User: The target is a copper chaperone from Betaproteobacteria.

Target sequence: MITLSVEKVKCGGCAANVKQAVLAKDPQAQVQVDVANKQVEIDSRLDGHTLATIVSQAGYPATLQA

Starting nanobody, numbered sequentially: EVQLVESGGGLVKPGGSLRLSCAASGRTSSIFMQAWFRQAPGKEREFVSAIFYYGVTKYADSVKGRFTISRDNAKNSLYLQMNSLRAEDTAVYYCAAVVDLPYDSRYSVKYYWGQGTLVTVSS

A model of the two together, with the target as the first chain:
Amino acid sequence: MITLSVEKVKCGGCAANVKQAVLAKDPQAQVQVDVANKQVEIDSRLDGHTLATIVSQAGYPATLQA
Amino acid sequence: EVQLVESGGGLVKPGGSLRLSCAASGRTSSIFMQAWFRQAPGKEREFVSAIFYYGVTKYADSVKGRFTISRDNAKNSLYLQMNSLRAEDTAVYYCAAVVDLPYDSRYSVKYYWGQGTLVTVSS
């Protein structure tokens, strides 16, 4: 389980865009976007660095949390 | 809940064509993405193709140009047109639906899977 901090995730539309970006790279990923805490939790075969890059390149600068 | 039932599998010769169908029922209004996966004997399940609710499609490199994913929203059905079939396409094909579950401040996805339909490509 990877947790990303994503400051620009403020609504359901942002959540949908993040989920699309991740699912386009790993169609079996589990994605949970917490808008209130501006966090994205991902269970994927991709590593946290790759996931942070995917989400950032979709327009949502993402920081991998420890 | 979403229920998925695949059909259209069968035996076909190399170079042939086959069309798979996946009927969805239940609470289908929140489907975010629909997809086809396949599993050959002794191998892990692998991604084949997906279609997102807004129409964008994606294909595994091994099937690009030969397979076409589509859906009919009026019938709640997902299709996979498979052309130029090869022996290595032999597998059980699974339909998947990914739904968006917005609870509280969370926007989660949940996967539903069909039972699978067997496709055999053999002389």

Expert: Every structure and every effect on binding described here comes from computation, and none from experiment.

User: The first candidate carries D100W in the nanobody's CDR3. How does it fare?

Expert: It is predicted to bind more weakly than the starting design, which remains the current lead. The mutation replaces a small, negatively charged side chain with a bulky aromatic one. Neither design can be placed reliably on the target, so the loss cannot be traced to a particular contact.

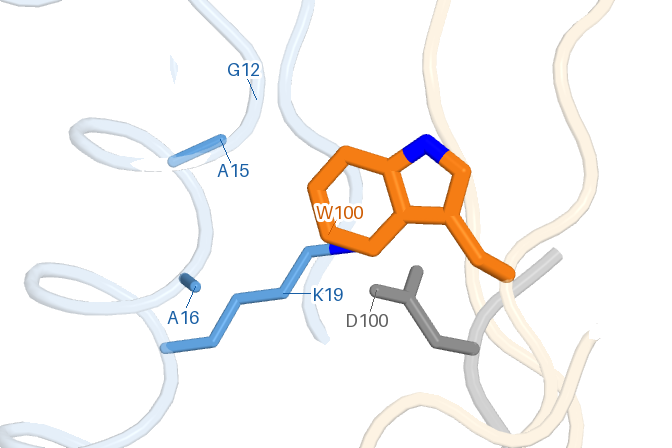
D100W is shown with the old side chain in gray, the new one in orange, and target residues G12, A15, A16 and K19 in blue. Each close-up shows one of several predicted models, with close polar atoms joined by dashes; only those that persist from model to model count as bonds in the text.

User: What about V109L, also in CDR3?

Expert: Predicted binding is about the same, and the mutation is not carried forward. The starting model leaves V109's partners uncertain, whereas L109 rests against the target's K19, L23 and V31. Leucine is chemically suited to those nonpolar side chains and the hydrocarbon stem of lysine, but the contacts bring no clear advantage.

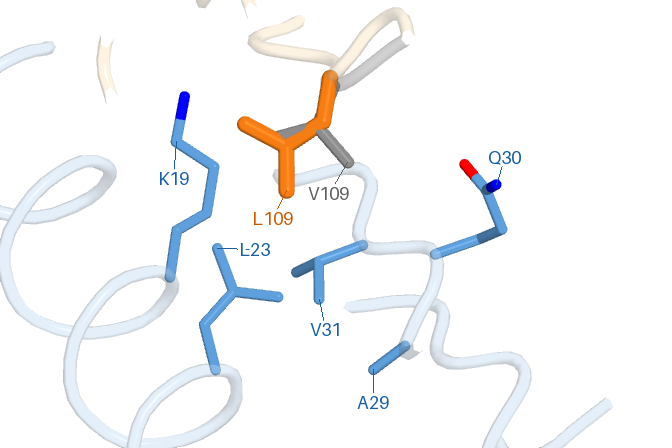
V109L appears with target residues K19, L23, A29, Q30 and V31.

User: What does Y107S do in the same loop?

Expert: It gives a predicted loss, so the binder keeps Y107. Serine retains a hydroxyl but gives up tyrosine's ring and most of its reach. That could mean less packing surface, although neither model is settled enough to show it.

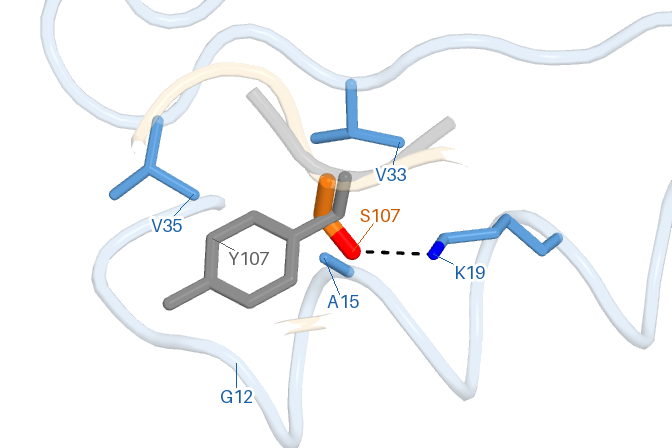
Y107S is drawn alongside the target's G12, A15, K19, V33 and V35.

User: And Y111P, toward the end of CDR3?

Expert: This mutation is expected to reduce affinity, and the starting design stays. Proline restricts the backbone and lacks both a backbone amide hydrogen and a side chain that can hydrogen bond. Any of these could matter, but there is no dependable arrangement of the complex before or after the change.

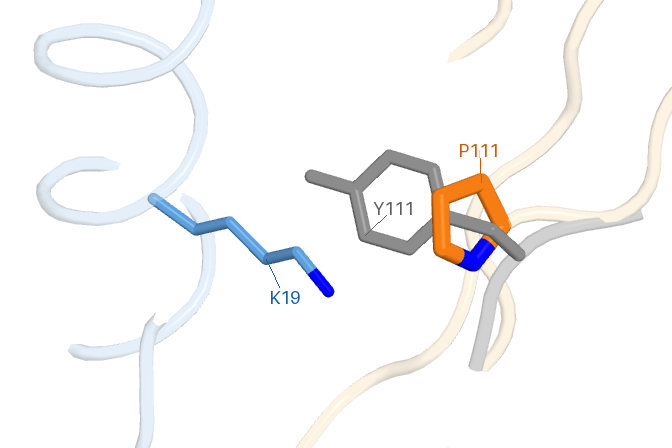
Y111P is shown with the target's K19, with the old binder laid onto the new pose.

User: Back at binder position 107, how does Y107M compare?

Expert: It is computed to be unfavorable and is set aside. Methionine is sizable and nonpolar, but flexible. Since serine also falls short, tyrosine's broad, rigid ring may be what matters, though the contacts again remain unresolved.

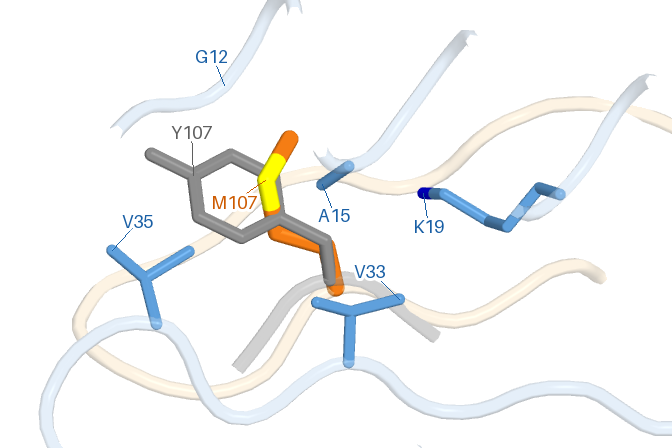
This view of Y107M includes target residues G12, A15, K19, V33 and V35.

User: The next candidate has S105H in CDR3. What happens?

Expert: It is predicted to bind more tightly and becomes the current lead. With serine, the binder has no well-defined position on the target. H105 forms a hydrogen bond to the target's D34 and lies against A36, while its backbone hydrogen bonds to the backbone of V35. Histidine reaches farther than serine and combines a flat surface with a donor suited to aspartate, which plausibly helps seat the loop.

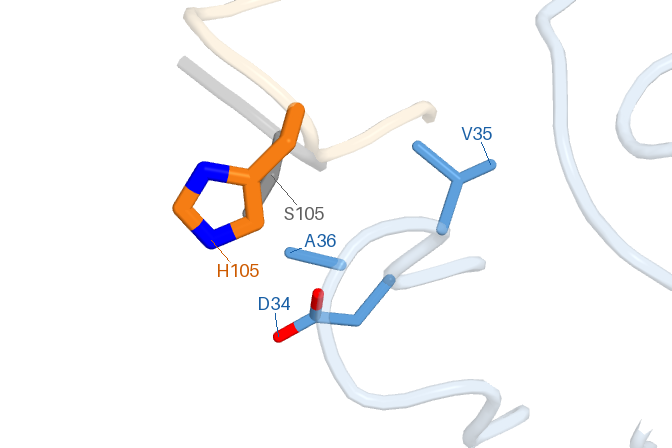
S105H is shown with the target's D34, V35 and A36.

User: With H105 in place, what is the effect of Y111R?

Expert: Expected affinity is essentially unchanged, so the current lead keeps Y111. That tyrosine hydrogen bonds to the target backbone at P27 and A29 and touches Q28 and Q30. Arginine preserves all of this except the packing against Q30. Nearby, the binder's V109 trades its backbone pairing with target V31 for a hydrogen bond from its backbone to target Q30. The changes appear roughly to balance.

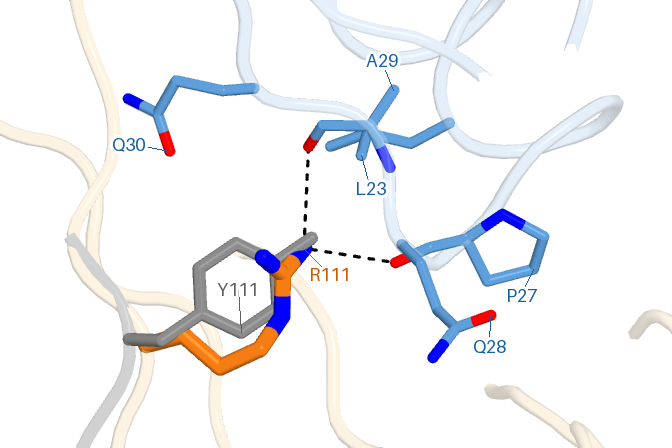
Y111R appears with target residues L23 and P27 through Q30.

User: How does H105R fare?

Expert: The result is a predicted loss, and H105 stays. Histidine engages the target's D34, V35 and A36, whereas the arginine candidate cannot be positioned with confidence. A positive charge might seem a natural partner for D34, but arginine's long, flexible side chain may fit the site less well than a compact ring.

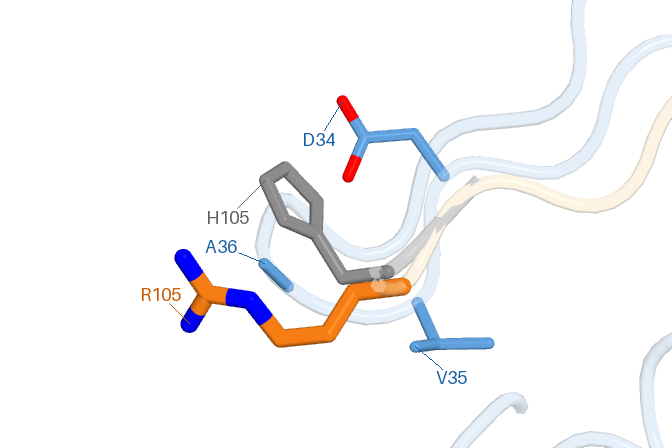
H105R is drawn with target residues D34, V35 and A36.

User: What about D100G?

Expert: It is predicted to bind much more weakly and is dropped. In the current lead, D100 forms a salt bridge with the target's K19. Glycine removes the charge and can loosen the loop, and the modelled complex becomes uncertain. Tryptophan also removes that charge and is also unfavorable, which suggests that the acidic group matters.

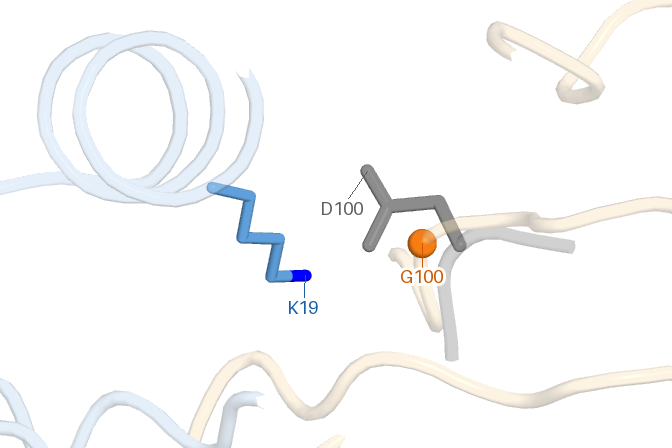
D100G is shown with the target's K19.

User: And H105F?

Expert: A large loss is predicted, so the binder again keeps H105. Phenylalanine offers a ring but cannot reproduce histidine's hydrogen bond to target D34, and no reliable binding geometry emerges. Taken with serine and arginine, this suggests that the position favors compact shape, sufficient reach and hydrogen bonding together.

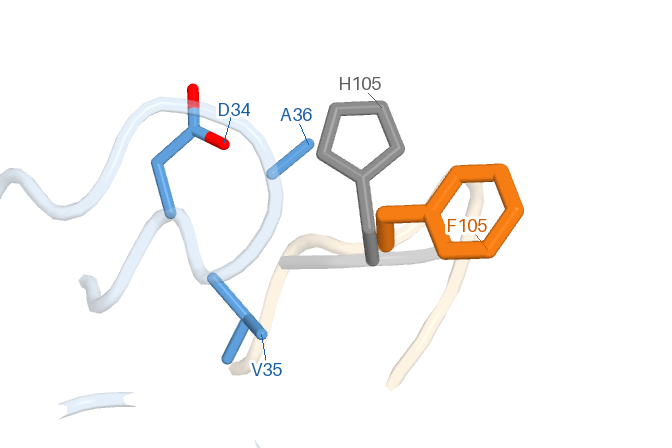
H105F appears alongside the target's D34, V35 and A36.

User: Moving to CDR2, what does F52I do?

Expert: It is expected to reduce affinity and is not kept. The binder's F52 lies against Q20, L23 and A24 on a target helix. Isoleucine is also nonpolar, but its shorter, branched shape probably covers that patch less well. Its own contacts cannot be assigned reliably.

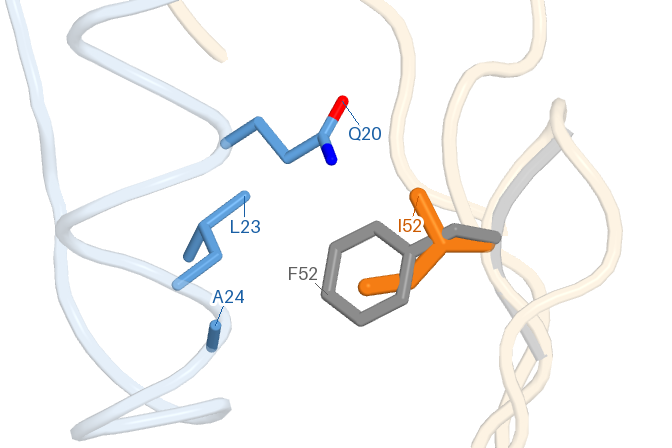
F52I is shown with target residues Q20, L23 and A24, with the variant laid onto the earlier design's pose.

User: What about F52Y at the same position?

Expert: That is computed to be strongly unfavorable, and F52 remains. Tyrosine adds only a hydroxyl, yet the defined packing against target Q20, L23 and A24 gives way to an uncertain placement. The hydroxyl may crowd the helix or be buried without a partner. Together, these two candidates point to a preference for a plain, nonpolar ring.

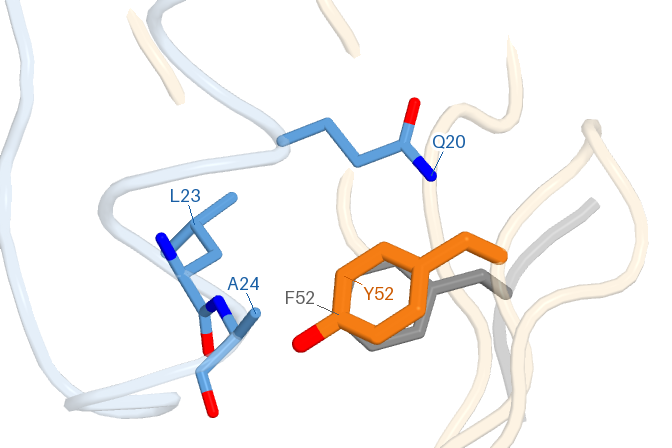
F52Y is drawn with the target's Q20, L23 and A24.

User: How does S108K in CDR3 compare?

Expert: This candidate is predicted to bind more weakly, leaving the current lead in place. The binder's S108 sits against Q32 on a target strand. Lysine adds length and charge where a small residue may fit more easily, but its model is too uncertain to reveal a specific conflict.

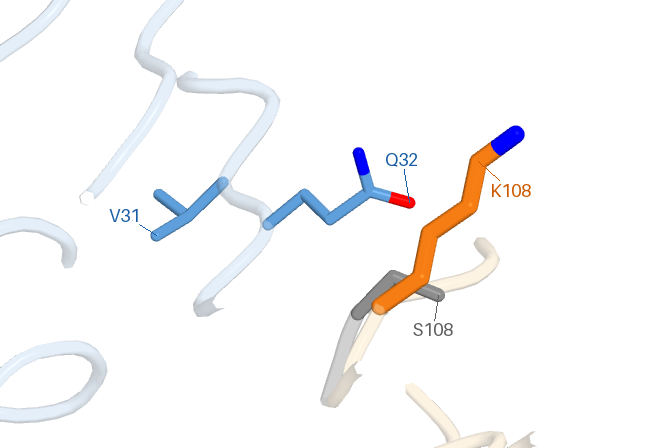
S108K appears with target residues V31 and Q32.

User: What happens with R106H, in that same loop?

Expert: It brings a predicted loss, so R106 is retained. The arginine packs along the target's Q32 and D34, hydrogen bonding to the former and making a salt bridge with the latter. Histidine is shorter and mostly uncharged at neutral pH, so it probably cannot serve both partners. Where it would sit is unresolved.

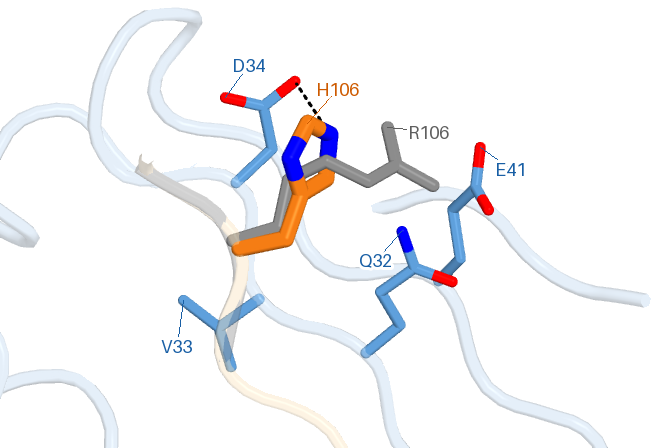
R106H is shown with the target's Q32, V33, D34 and E41.

User: And K58R in CDR2?

Expert: There is no appreciable change in predicted binding, and the binder keeps K58. Both side chains hydrogen bond to the backbone of target A24. Lysine also packs against the target's A24 and P27, which arginine does not. The shared charge and hydrogen bond may be enough to make them comparable.

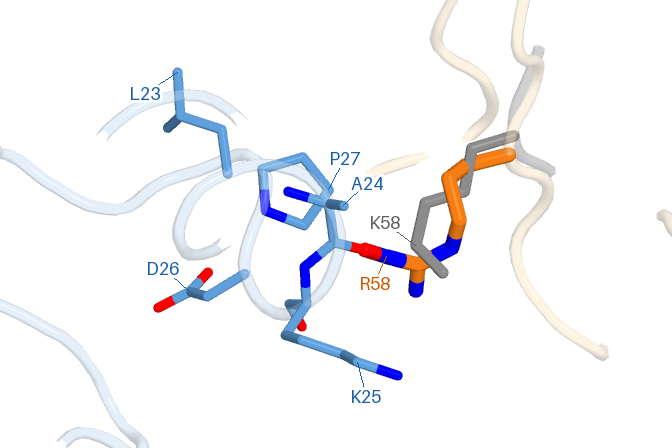
K58R is drawn with target residues L23 through P27.

User: What does Y111K do?

Expert: It is expected to reduce affinity and is not adopted. Tyrosine's hydrogen bonds to the target backbone at P27 and A29 have no trustworthy counterpart in the lysine model. Because arginine is tolerated, positive charge alone is an unlikely cause. Lysine lacks the flat group that tyrosine and arginine share, which may matter against this target loop.

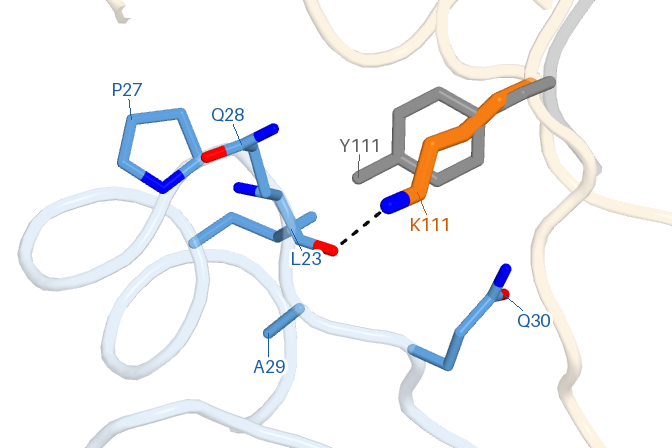
Y111K appears alongside the target's L23 and P27 through Q30.

User: How about Y111H?

Expert: This is a predicted gain, and Y111H joins S105H in the current lead. Histidine keeps the hydrogen bond to the backbone of target P27 and the packing against Q28. It gives up tyrosine's bond to target A29, while packing against Q30 is replaced by a hydrogen bond. The binder's framework residue W113 also comes into contact with target Q28. A smaller polar ring may let this region settle more closely.

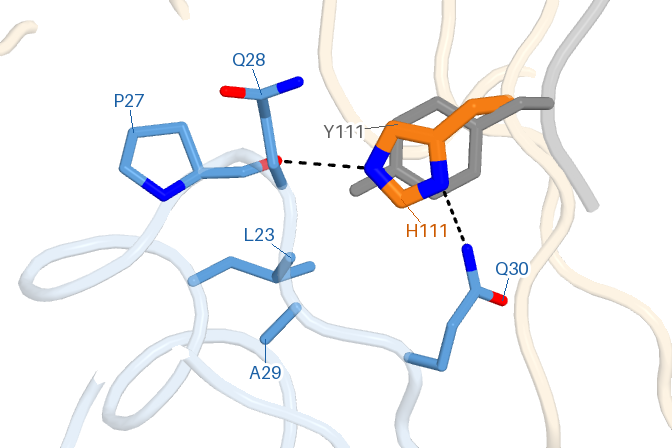
Y111H is shown with target residues L23 and P27 through Q30.

User: What is the effect of Y54N in CDR2?

Expert: It is predicted to bind much more tightly and becomes the current lead. The binder's Y54 only grazes target Q20, whereas N54 hydrogen bonds to it. Asparagine's short amide can donate and accept hydrogen bonds, making it a good match for glutamine. Exchanging a bulky, little-used ring for that specific contact is a plausible source of the gain.

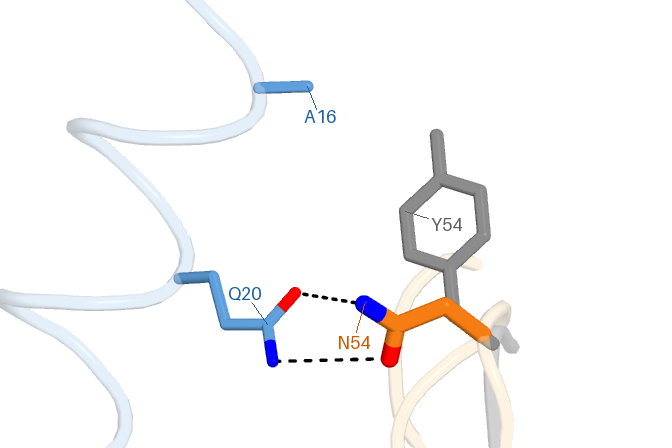
Y54N is drawn with the target's A16 and Q20.

User: Which design is best overall?

Expert: It is the candidate combining S105H, Y111H and Y54N, which has a confidently modelled interface and is predicted to bind much more tightly than the start.

Its sequence is: EVQLVESGGGLVKPGGSLRLSCAASGRTSSIFMQAWFRQAPGKEREFVSAIFYNGVTKYADSVKGRFTISRDNAKNSLYLQMNSLRAEDTAVYYCAAVVDLPYDHRYSVKHYWGQGTLVTVSS

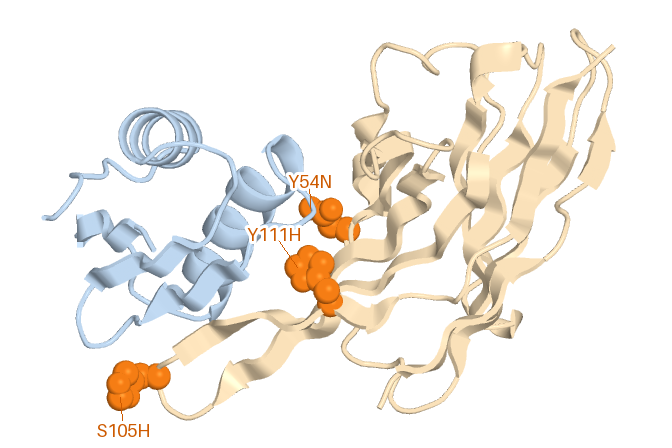
The whole final complex shows the target in pale blue and the binder in pale orange, with side chains that differ from the start as orange spheres.

User: What does this target want from a binder?

Expert: The predictions favor a CDR3 that runs along the target's strand and adjoining loop, with the backbones of binder V109, Y107 and H105 paired to target V31, V33 and V35, respectively. Salt bridges accompany this pairing, from binder D100 to target K19 and from binder R106 to target D34.

Histidine is the preferred residue among those tried at binder positions 105 and 111. H111 hydrogen bonds to target Q30 and the backbone of P27. H105 rests on target A36, but its earlier hydrogen bond to D34 is not seen in the final model, so that bond may not fully explain the preference. Elsewhere in CDR3, the predictions favor tyrosine at 107, against target G12, A15 and V35, and a small serine at 108.

On the target helix, they favor a nonpolar ring at binder position 52 and a short amide at 54 to meet target Q20. The binder's F32 also covers this helix, and its M33, F37 and F47 gather around target P27, though no candidate tests these four.

Conservative changes at binder positions 58 and 109 make little predicted difference. The predictions argue against removing the charge at 100 or 106, replacing the ring at 52 or 107, adding a hydroxyl at 52, or placing arginine or phenylalanine at 105, lysine at 108, or lysine or proline at 111.